The target was an ABC transporter ATPase from Flavobacteriia.

Target sequence: MNSQYSNTSPNLPPDSKIWIFQSTRNFNEEEITEIEQKLDSFMREWNAHGTALTGTYAIPYDRFIVVAVDENKAMASGCSIDSMTRQIKLLEEKYNFGLLNRMLVSYKIDEEIITIPLSEFKQKVKANQIPDEASVFHNGITKLSDFEESWESPLHESWVKHLLQVGLN

Starting nanobody, numbered sequentially along the chain: QVQLQESGGGLVQAGGSLRLSCTTSGFTSELQSVSWFRQAPGEEREFVGRIYIASGGTRYADSVKGRFTISRDNAKNTFYLQMNSLKTEDTAVYYCAAQELKTLDTYWGQGTQVTVSS

A model of the two together, with the target as the first chain:
Amino acid sequence: MNSQYSNTSPNLPPDSKIWIFQSTRNFNEEEITEIEQKLDSFMREWNAHGTALTGTYAIPYDRFIVVAVDENKAMASGCSIDSMTRQIKLLEEKYNFGLLNRMLVSYKIDEEIITIPLSEFKQKVKANQIPDEASVFHNGITKLSDFEESWESPLHESWVKHLLQVGLN
Amino acid sequence: QVQLQESGGGLVQAGGSLRLSCTTSGFTSELQSVSWFRQAPGEEREFVGRIYIASGGTRYADSVKGRFTISRDNAKNTFYLQMNSLKTEDTAVYYCAAQELKTLDTYWGQGTQVTVSS
Repeated sequence: MNSQYSNTSPNLPPDSKIWIFQSTRNFNEEEITEIEQKLDSFMREWNAHGTALTGTYAIPYDRFIVVAVDENKAMASGCSIDSMTRQIKLLEEKYNFGLLNRMLVSYKIDEEIITIPLSEFKQKVKANQIPDEASVFHNGITKLSDFEESWESPLHESWVKHLLQVGLN
Repeated sequence: QVQLQESGGGLVQAGGSLRLSCTTSGFTSELQSVSWFRQAPGEEREFVGRIYIASGGTRYADSVKGRFTISRDNAKNTFYLQMNSLKTEDTAVYYCAAQELKTLDTYWGQGTQVTVSS
């Protein structure tokens, strides 16, 4: 038995395109409510060249916003992506979450997510100040299948291993 | 196979209490959230509440805030909706839904009827 009802968040194929935005802090209940209301409204109207897009979103760990779209039926246009980014920008302007700051790194220790500047993260890694059990997030992935497999990875199995091998500057 | 099964629905007098259960099974990865929705005849399905698995935080619709509470058991395969101070407008079919963390897939149960009599 699978779901018998249309839901507000359609299930998407693994080759779906994604965008990941991270916050410097956990969202509180009021912030999550606003994010979900705005994104629900946005998803109902999201289109490319007048054709409705099939998208979904999630708020992992109360700290990230993930937006995904199934491009097998209709491809997102530059204007469609701009409209999605505009929604994120409005939230950022109101709350200053850091959602659009690409120079931040998030990692997780014992269910706690810590977000620091990339330069500081590199220094901590080189100084062995990040515990071996930490997981690191890779927000630059673009496919849903990669989100499932490698968005959150152990420190030494992540993109960080290249920093350890080539030295940090 | 992923399955969600609601139980605990029934007939209850206004002002009374009822606890719904949602038993989950067959998920291949962690859940991001478990939510309750309800739908009265002729109306659109409406959000009731959500628990976020990682933080344990909860969110409720304004119409039920303070009266309804979501919790989970220690085995972490069953979620509850405790409904107190029930009103006739709470009459609906109640659904649980779960979103998987790594796939973003949402799965729905079949629903359980709650009827609040005056």

None of these binders was made or tested; all structures and binding effects are computed predictions.

## Variant 1: Y52R

Introducing Y52R was predicted to improve binding. In the binder's CDR2, Tyr52 had rested against target Ile32 and Asp62 and hydrogen-bonded to Glu36. In a shifted pose, arginine kept the Ile32 contact and formed salt bridges with Glu29 and Asp62, suggesting that a positive charge suited this acidic patch. This variant became the reference.

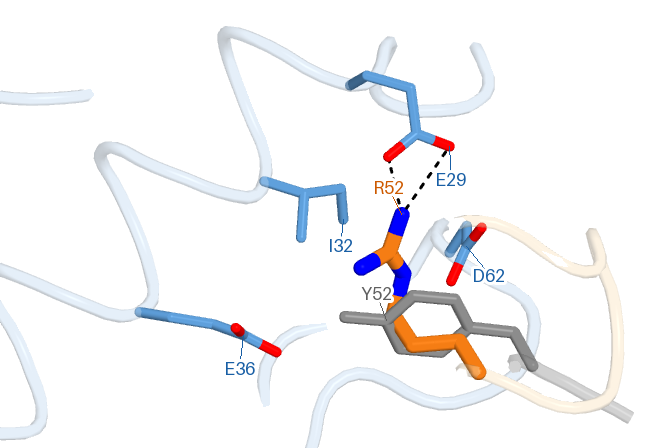
Y52R, with the old side chain in gray, the new one in orange, and target Glu29, Ile32, Glu36 and Asp62 in blue. These views use one predicted model apiece and draw its polar contacts as dashes; the text counts only contacts that most of the models share.

## Variant 2: Q99F

Q99F in CDR3 disfavored predicted binding. Gln99 had hydrogen-bonded to the backbone of target Tyr57, which a phenyl ring cannot do. The ring lay against target Ala58 instead and the pose moved, apparently a poor exchange. Gln99 stayed.

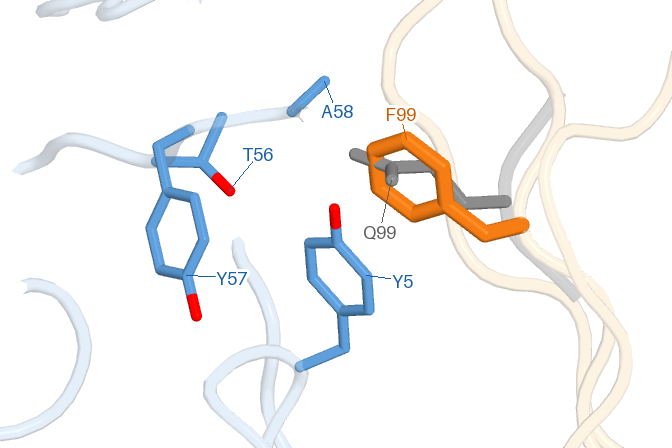
Q99F with target Thr56, Tyr57 and Ala58.

## Variant 3: R52M/S55N/T58Q

Variant R52M/S55N/T58Q was modelled as a severely compromised binder and was dropped. With the binder repositioned, Met52 touched target Ile32 and Ile59 but formed no salt bridges. Asn55 still hydrogen-bonded to target Asp62, and residue 58 remained peripheral. The lost charge was a plausible cause, although these CDR2 mutations were not separated.

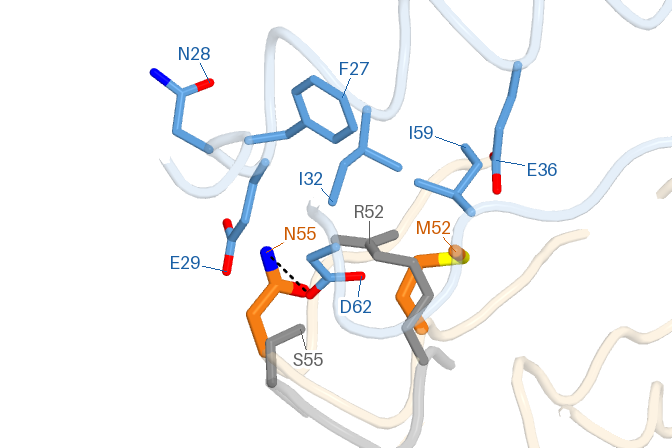
R52M and S55N with target Glu29, Ile32, Ile59 and Asp62.

## Variant 4: R52P/G57A/Q99D

With R52P/G57A/Q99D, binding was expected to weaken greatly, and the reference stood. The binder could not be placed reliably, so its new contacts were unknown. Proline removed the charge behind Arg52's salt bridges and may have strained CDR2, while aspartate lacked the amide with which Gln99 could donate a hydrogen bond. Gly57 had only grazed target Glu29.

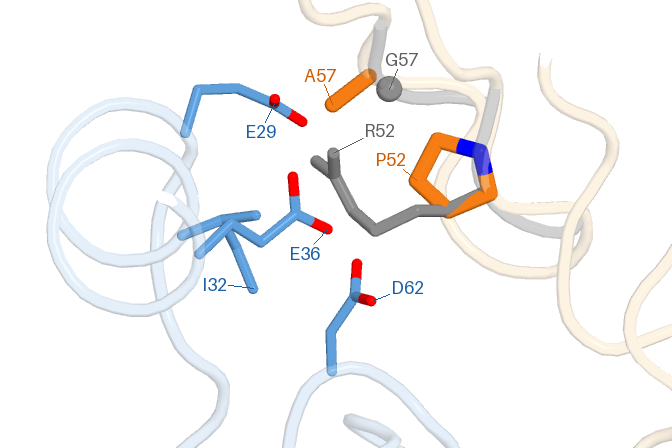
R52P and G57A laid onto the reference pose, with target Glu29, Ile32, Glu36 and Asp62.

## Variant 5: R52G/L104G/T106I

R52G/L104G/T106I strongly disfavored computed binding and was discarded, again without a dependable pose. Besides Arg52, it removed the CDR3 leucine that had nestled against target Thr56, Leu144 and Phe147; either loss could have mattered. Thr106 had bonded to target Asn11 through its backbone, so its side chain's role was unclear.

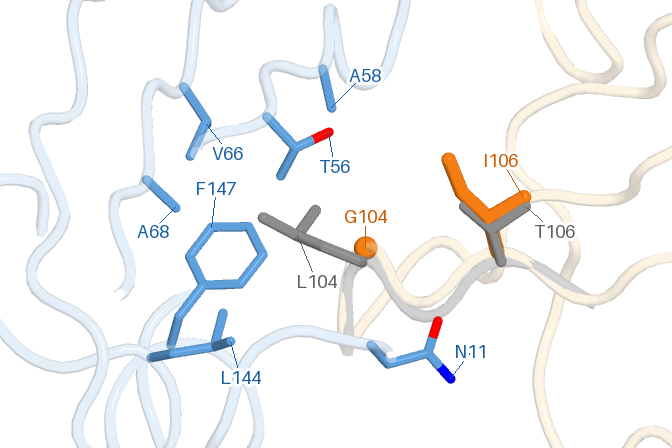
L104G and T106I laid onto the reference pose, with target Asn11, Thr56, Leu144 and Phe147.

## Variant 6: K102I

Variant K102I behaved as a much poorer binder in the predictions, so Lys102 stayed in CDR3. Both side chains leaned on target Glu148, while binder Ala54 lost its contact with target Tyr61. These contacts did not explain so large a drop, though a hydrophobic side chain may have been ill suited to the acidic surroundings.

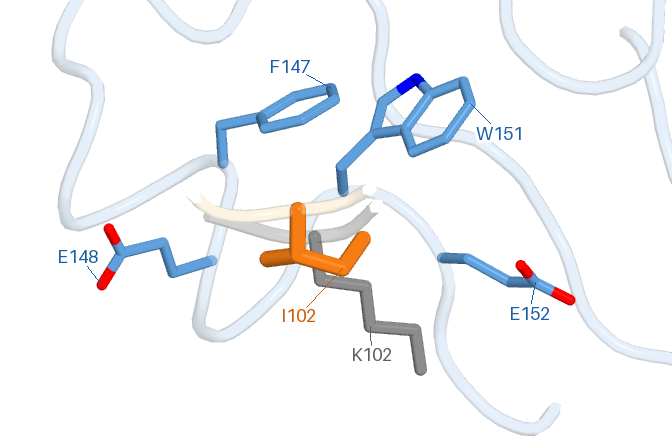
K102I with target Phe147, Glu148, Trp151 and Glu152.

## Variant 7: L101D

Placing L101D in CDR3 was predicted to weaken binding. Leu101 had covered target Pro60 and Tyr61, whereas aspartate only brushed Phe147. Binder Gln32 also lost its hydrogen bond to target Ile59, and binder Ala54 its contact with Tyr61. The proline and tyrosine rings probably preferred a nonpolar partner. Leu101 was retained.

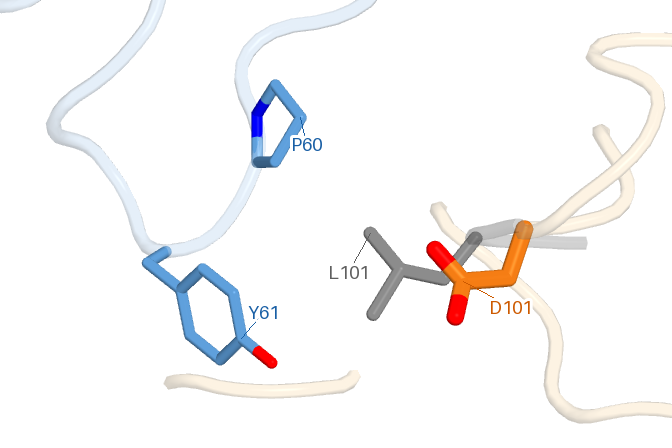
L101D with target Pro60 and Tyr61.

## Variant 8: R59K/E100N/K102Y

R59K/E100N/K102Y disfavored modelled binding and was set aside. In CDR2, Arg59 had paired with target Glu36 and Asp40, but lysine kept only the Glu36 bridge. Residue 100 had no steady contact either way. Tyr102 gained hydrogen bonds to target Tyr61 and Glu152, yet binder Arg52 lost its bridge to Glu29, and binder Leu104 its contact with Phe147. The losses may have outweighed the gains, with no single mutation identifiable as the cause.

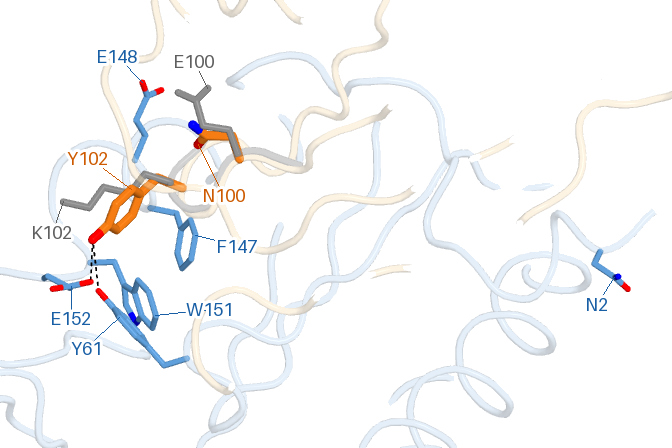
K102Y and E100N with target Tyr61, Glu148, Trp151 and Glu152.

## Variant 9: R59G/L101V/Y107I

Variant R59G/L101V/Y107I was computed to be a heavily compromised binder and was not kept. Gly59 traded arginine's salt bridges and packing for a backbone hydrogen bond to target Glu29. The shorter Val101 reached target Tyr61 but not Pro60, and residue 107 made no lasting contact before or after. The pose changed, and Gln99 lost its bond to target Tyr57. Several losses probably added up.

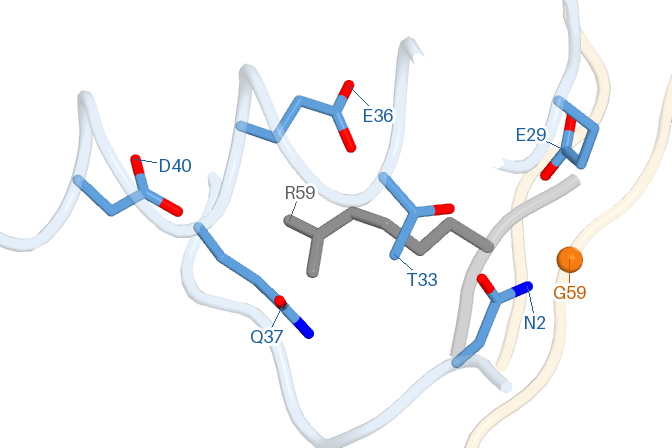
R59G with target Glu29, Thr33, Glu36 and Asp40.

## Variant 10: Q32K

With Q32K in CDR1, predicted binding weakened sharply, leaving the reference unchanged. Gln32 had hydrogen-bonded to the backbone of target Ile59; lysine merely lay against that residue. The binder shifted, its Ala54 and Ser55 lost their contacts with target Tyr61 and Asp62, and its Asp105 approached the like charge of target Glu148. The backbone bond may have helped hold the loops in register.

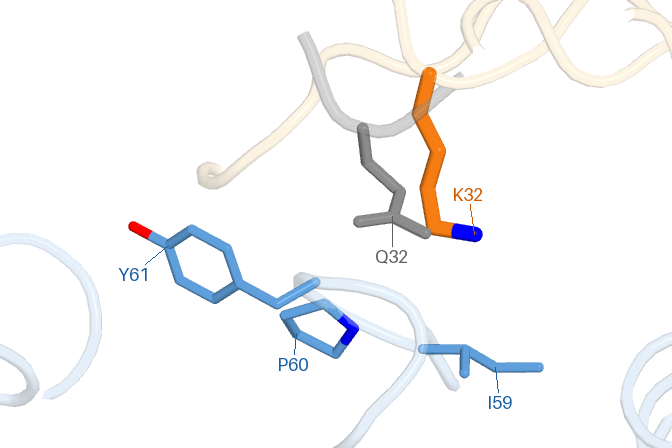
Q32K with target Ile59, Pro60 and Tyr61.

## Variant 11: Q32D

Q32D favored predicted binding and was carried forward. Aspartate preserved the backbone bond to target Ile59 and also packed against it. Binder Arg52 switched a salt bridge from Glu29 to Glu36 and gained its own bond to the Ile59 backbone, while Lys102 reached target Trp151. A shorter hydrogen-bond acceptor seemingly allowed a snugger fit.

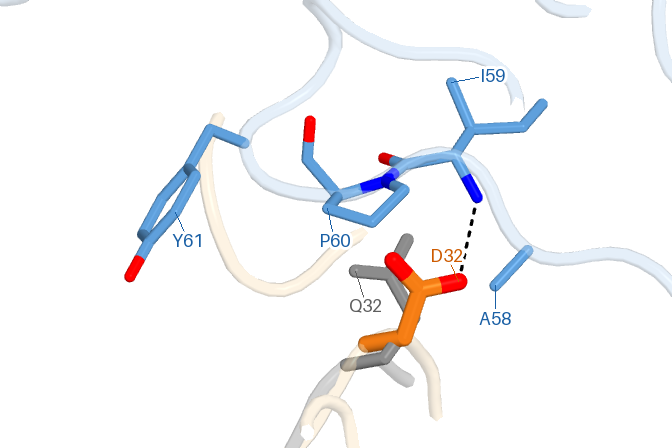
Q32D with target Ala58, Ile59, Pro60 and Tyr61.

## Variant 12: R52H

Variant R52H was modelled as a weaker binder. Histidine still touched target Ile32 and hydrogen-bonded to Glu36, but the salt bridges to Glu36 and Asp62 and the Ile59 backbone bond were gone. Shorter and mostly neutral, it probably lacked both the reach and the charge for this site. Arg52 remained.

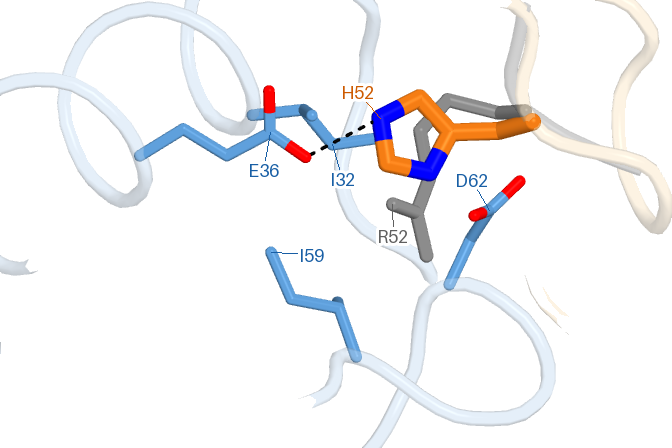
R52H with target Ile32, Glu36, Ile59 and Asp62.

## Variant 13: G57I/K102H/D105R

Adding G57I/K102H/D105R was expected to improve binding, and this became the reference. Gly57 had lacked a steady contact, whereas isoleucine settled against target Asn28, Glu29 and Ile32. His102 stayed on target Trp151, left Glu148, and replaced lysine's salt bridge to Glu152 with a hydrogen bond and packing. Arg105 touched target Asn11 as aspartate had. Elsewhere, binder Arg50 gained a salt bridge to Asp40. The added packing may have helped, but no mutation could be credited alone.

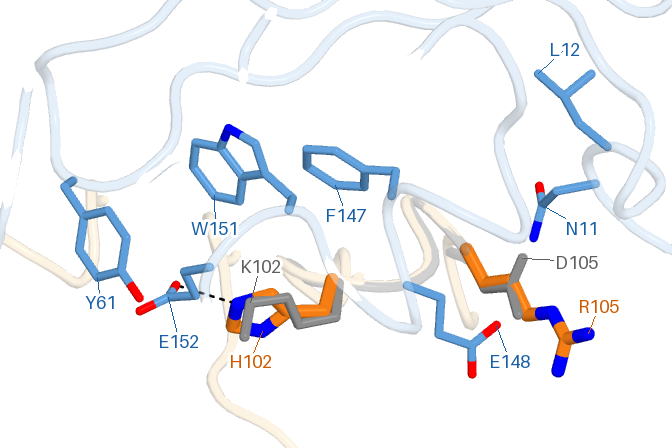
K102H and D105R with target Asn11, Glu148, Trp151 and Glu152.

## Variant 14: H102R

H102R had a roughly neutral influence on computed binding, so His102 stayed. Arginine gave up target Trp151 and Glu152 to lie along Glu148 and hydrogen-bond to its backbone. One set of contacts apparently made up for the other.

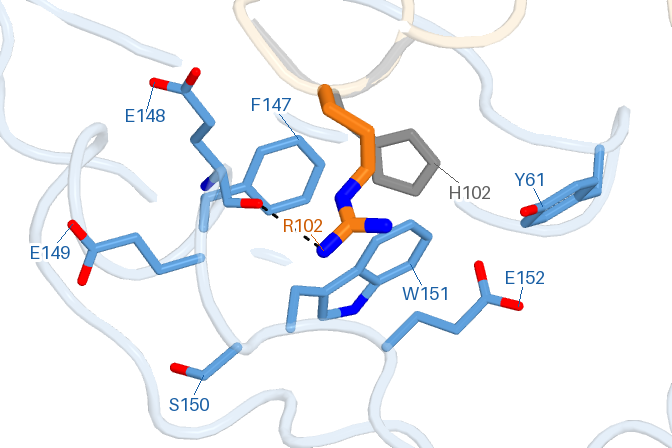
H102R with target Glu148, Trp151 and Glu152.

## Variant 15: D32W

Variant D32W was predicted to be a far weaker binder and was not adopted. Like aspartate, tryptophan contacted target Ala58 and Ile59, but the backbone hydrogen bond vanished and the pose shifted. Binder Arg50, Ala54 and Ile57 lost their contacts with target Asp40, Tyr61 and Asn28, respectively. As with lysine, packing by a larger side chain seemed no substitute for that bond.

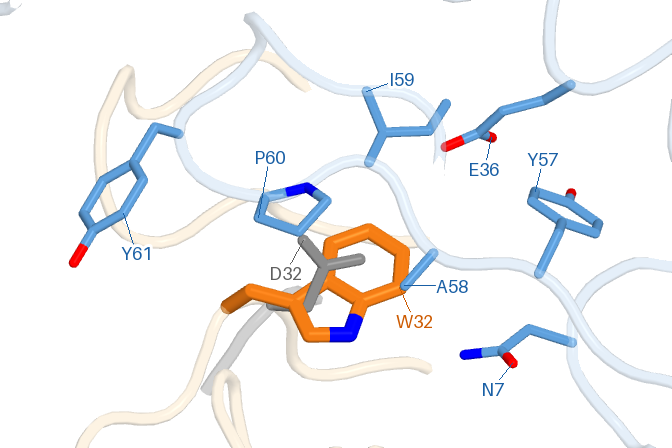
D32W with target Ala58, Ile59, Pro60 and Tyr61.

## The best design and what the target preferred

The best design carried Q32D/Y52R/G57I/K102H/D105R. Its interface was modelled with confidence, and its predicted binding was far better than that of the start.

Final sequence: QVQLQESGGGLVQAGGSLRLSCTTSGFTSELDSVSWFRQAPGEEREFVGRIRIASGITRYADSVKGRFTISRDNAKNTFYLQMNSLKTEDTAVYYCAAQELHTLRTYWGQGTQVTVSS

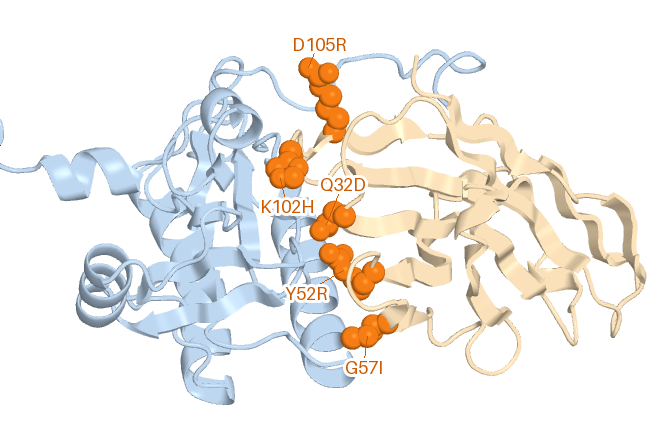
The final complex, with the target in pale blue, the binder in pale orange and the side chains that differ from the start as orange spheres.

The predictions favored a positively charged CDR2, with Arg50, Arg52 and Arg59 facing the acidic patch of target Glu36, Asp40 and Asp62. The evidence was clearest at position 52, where arginine outperformed both tyrosine and histidine. They also favored polar side chains able to bond to the target's backbone: a compact Asp32 for Ile59, and Gln99 for Tyr57.

Nonpolar packing came from binder Leu101 on target Pro60 and Tyr61, binder Leu104 on Leu144 and Phe147, and binder Ile57 on Ile32, although positions 57 and 104 were only varied in combination. Near target Glu148 and Glu152, binder position 102 accepted histidine or arginine about equally.

The predictions argued against lysine or tryptophan at binder position 32, phenylalanine at 99, aspartate at 101, isoleucine at 102, and any replacement tried for Arg52.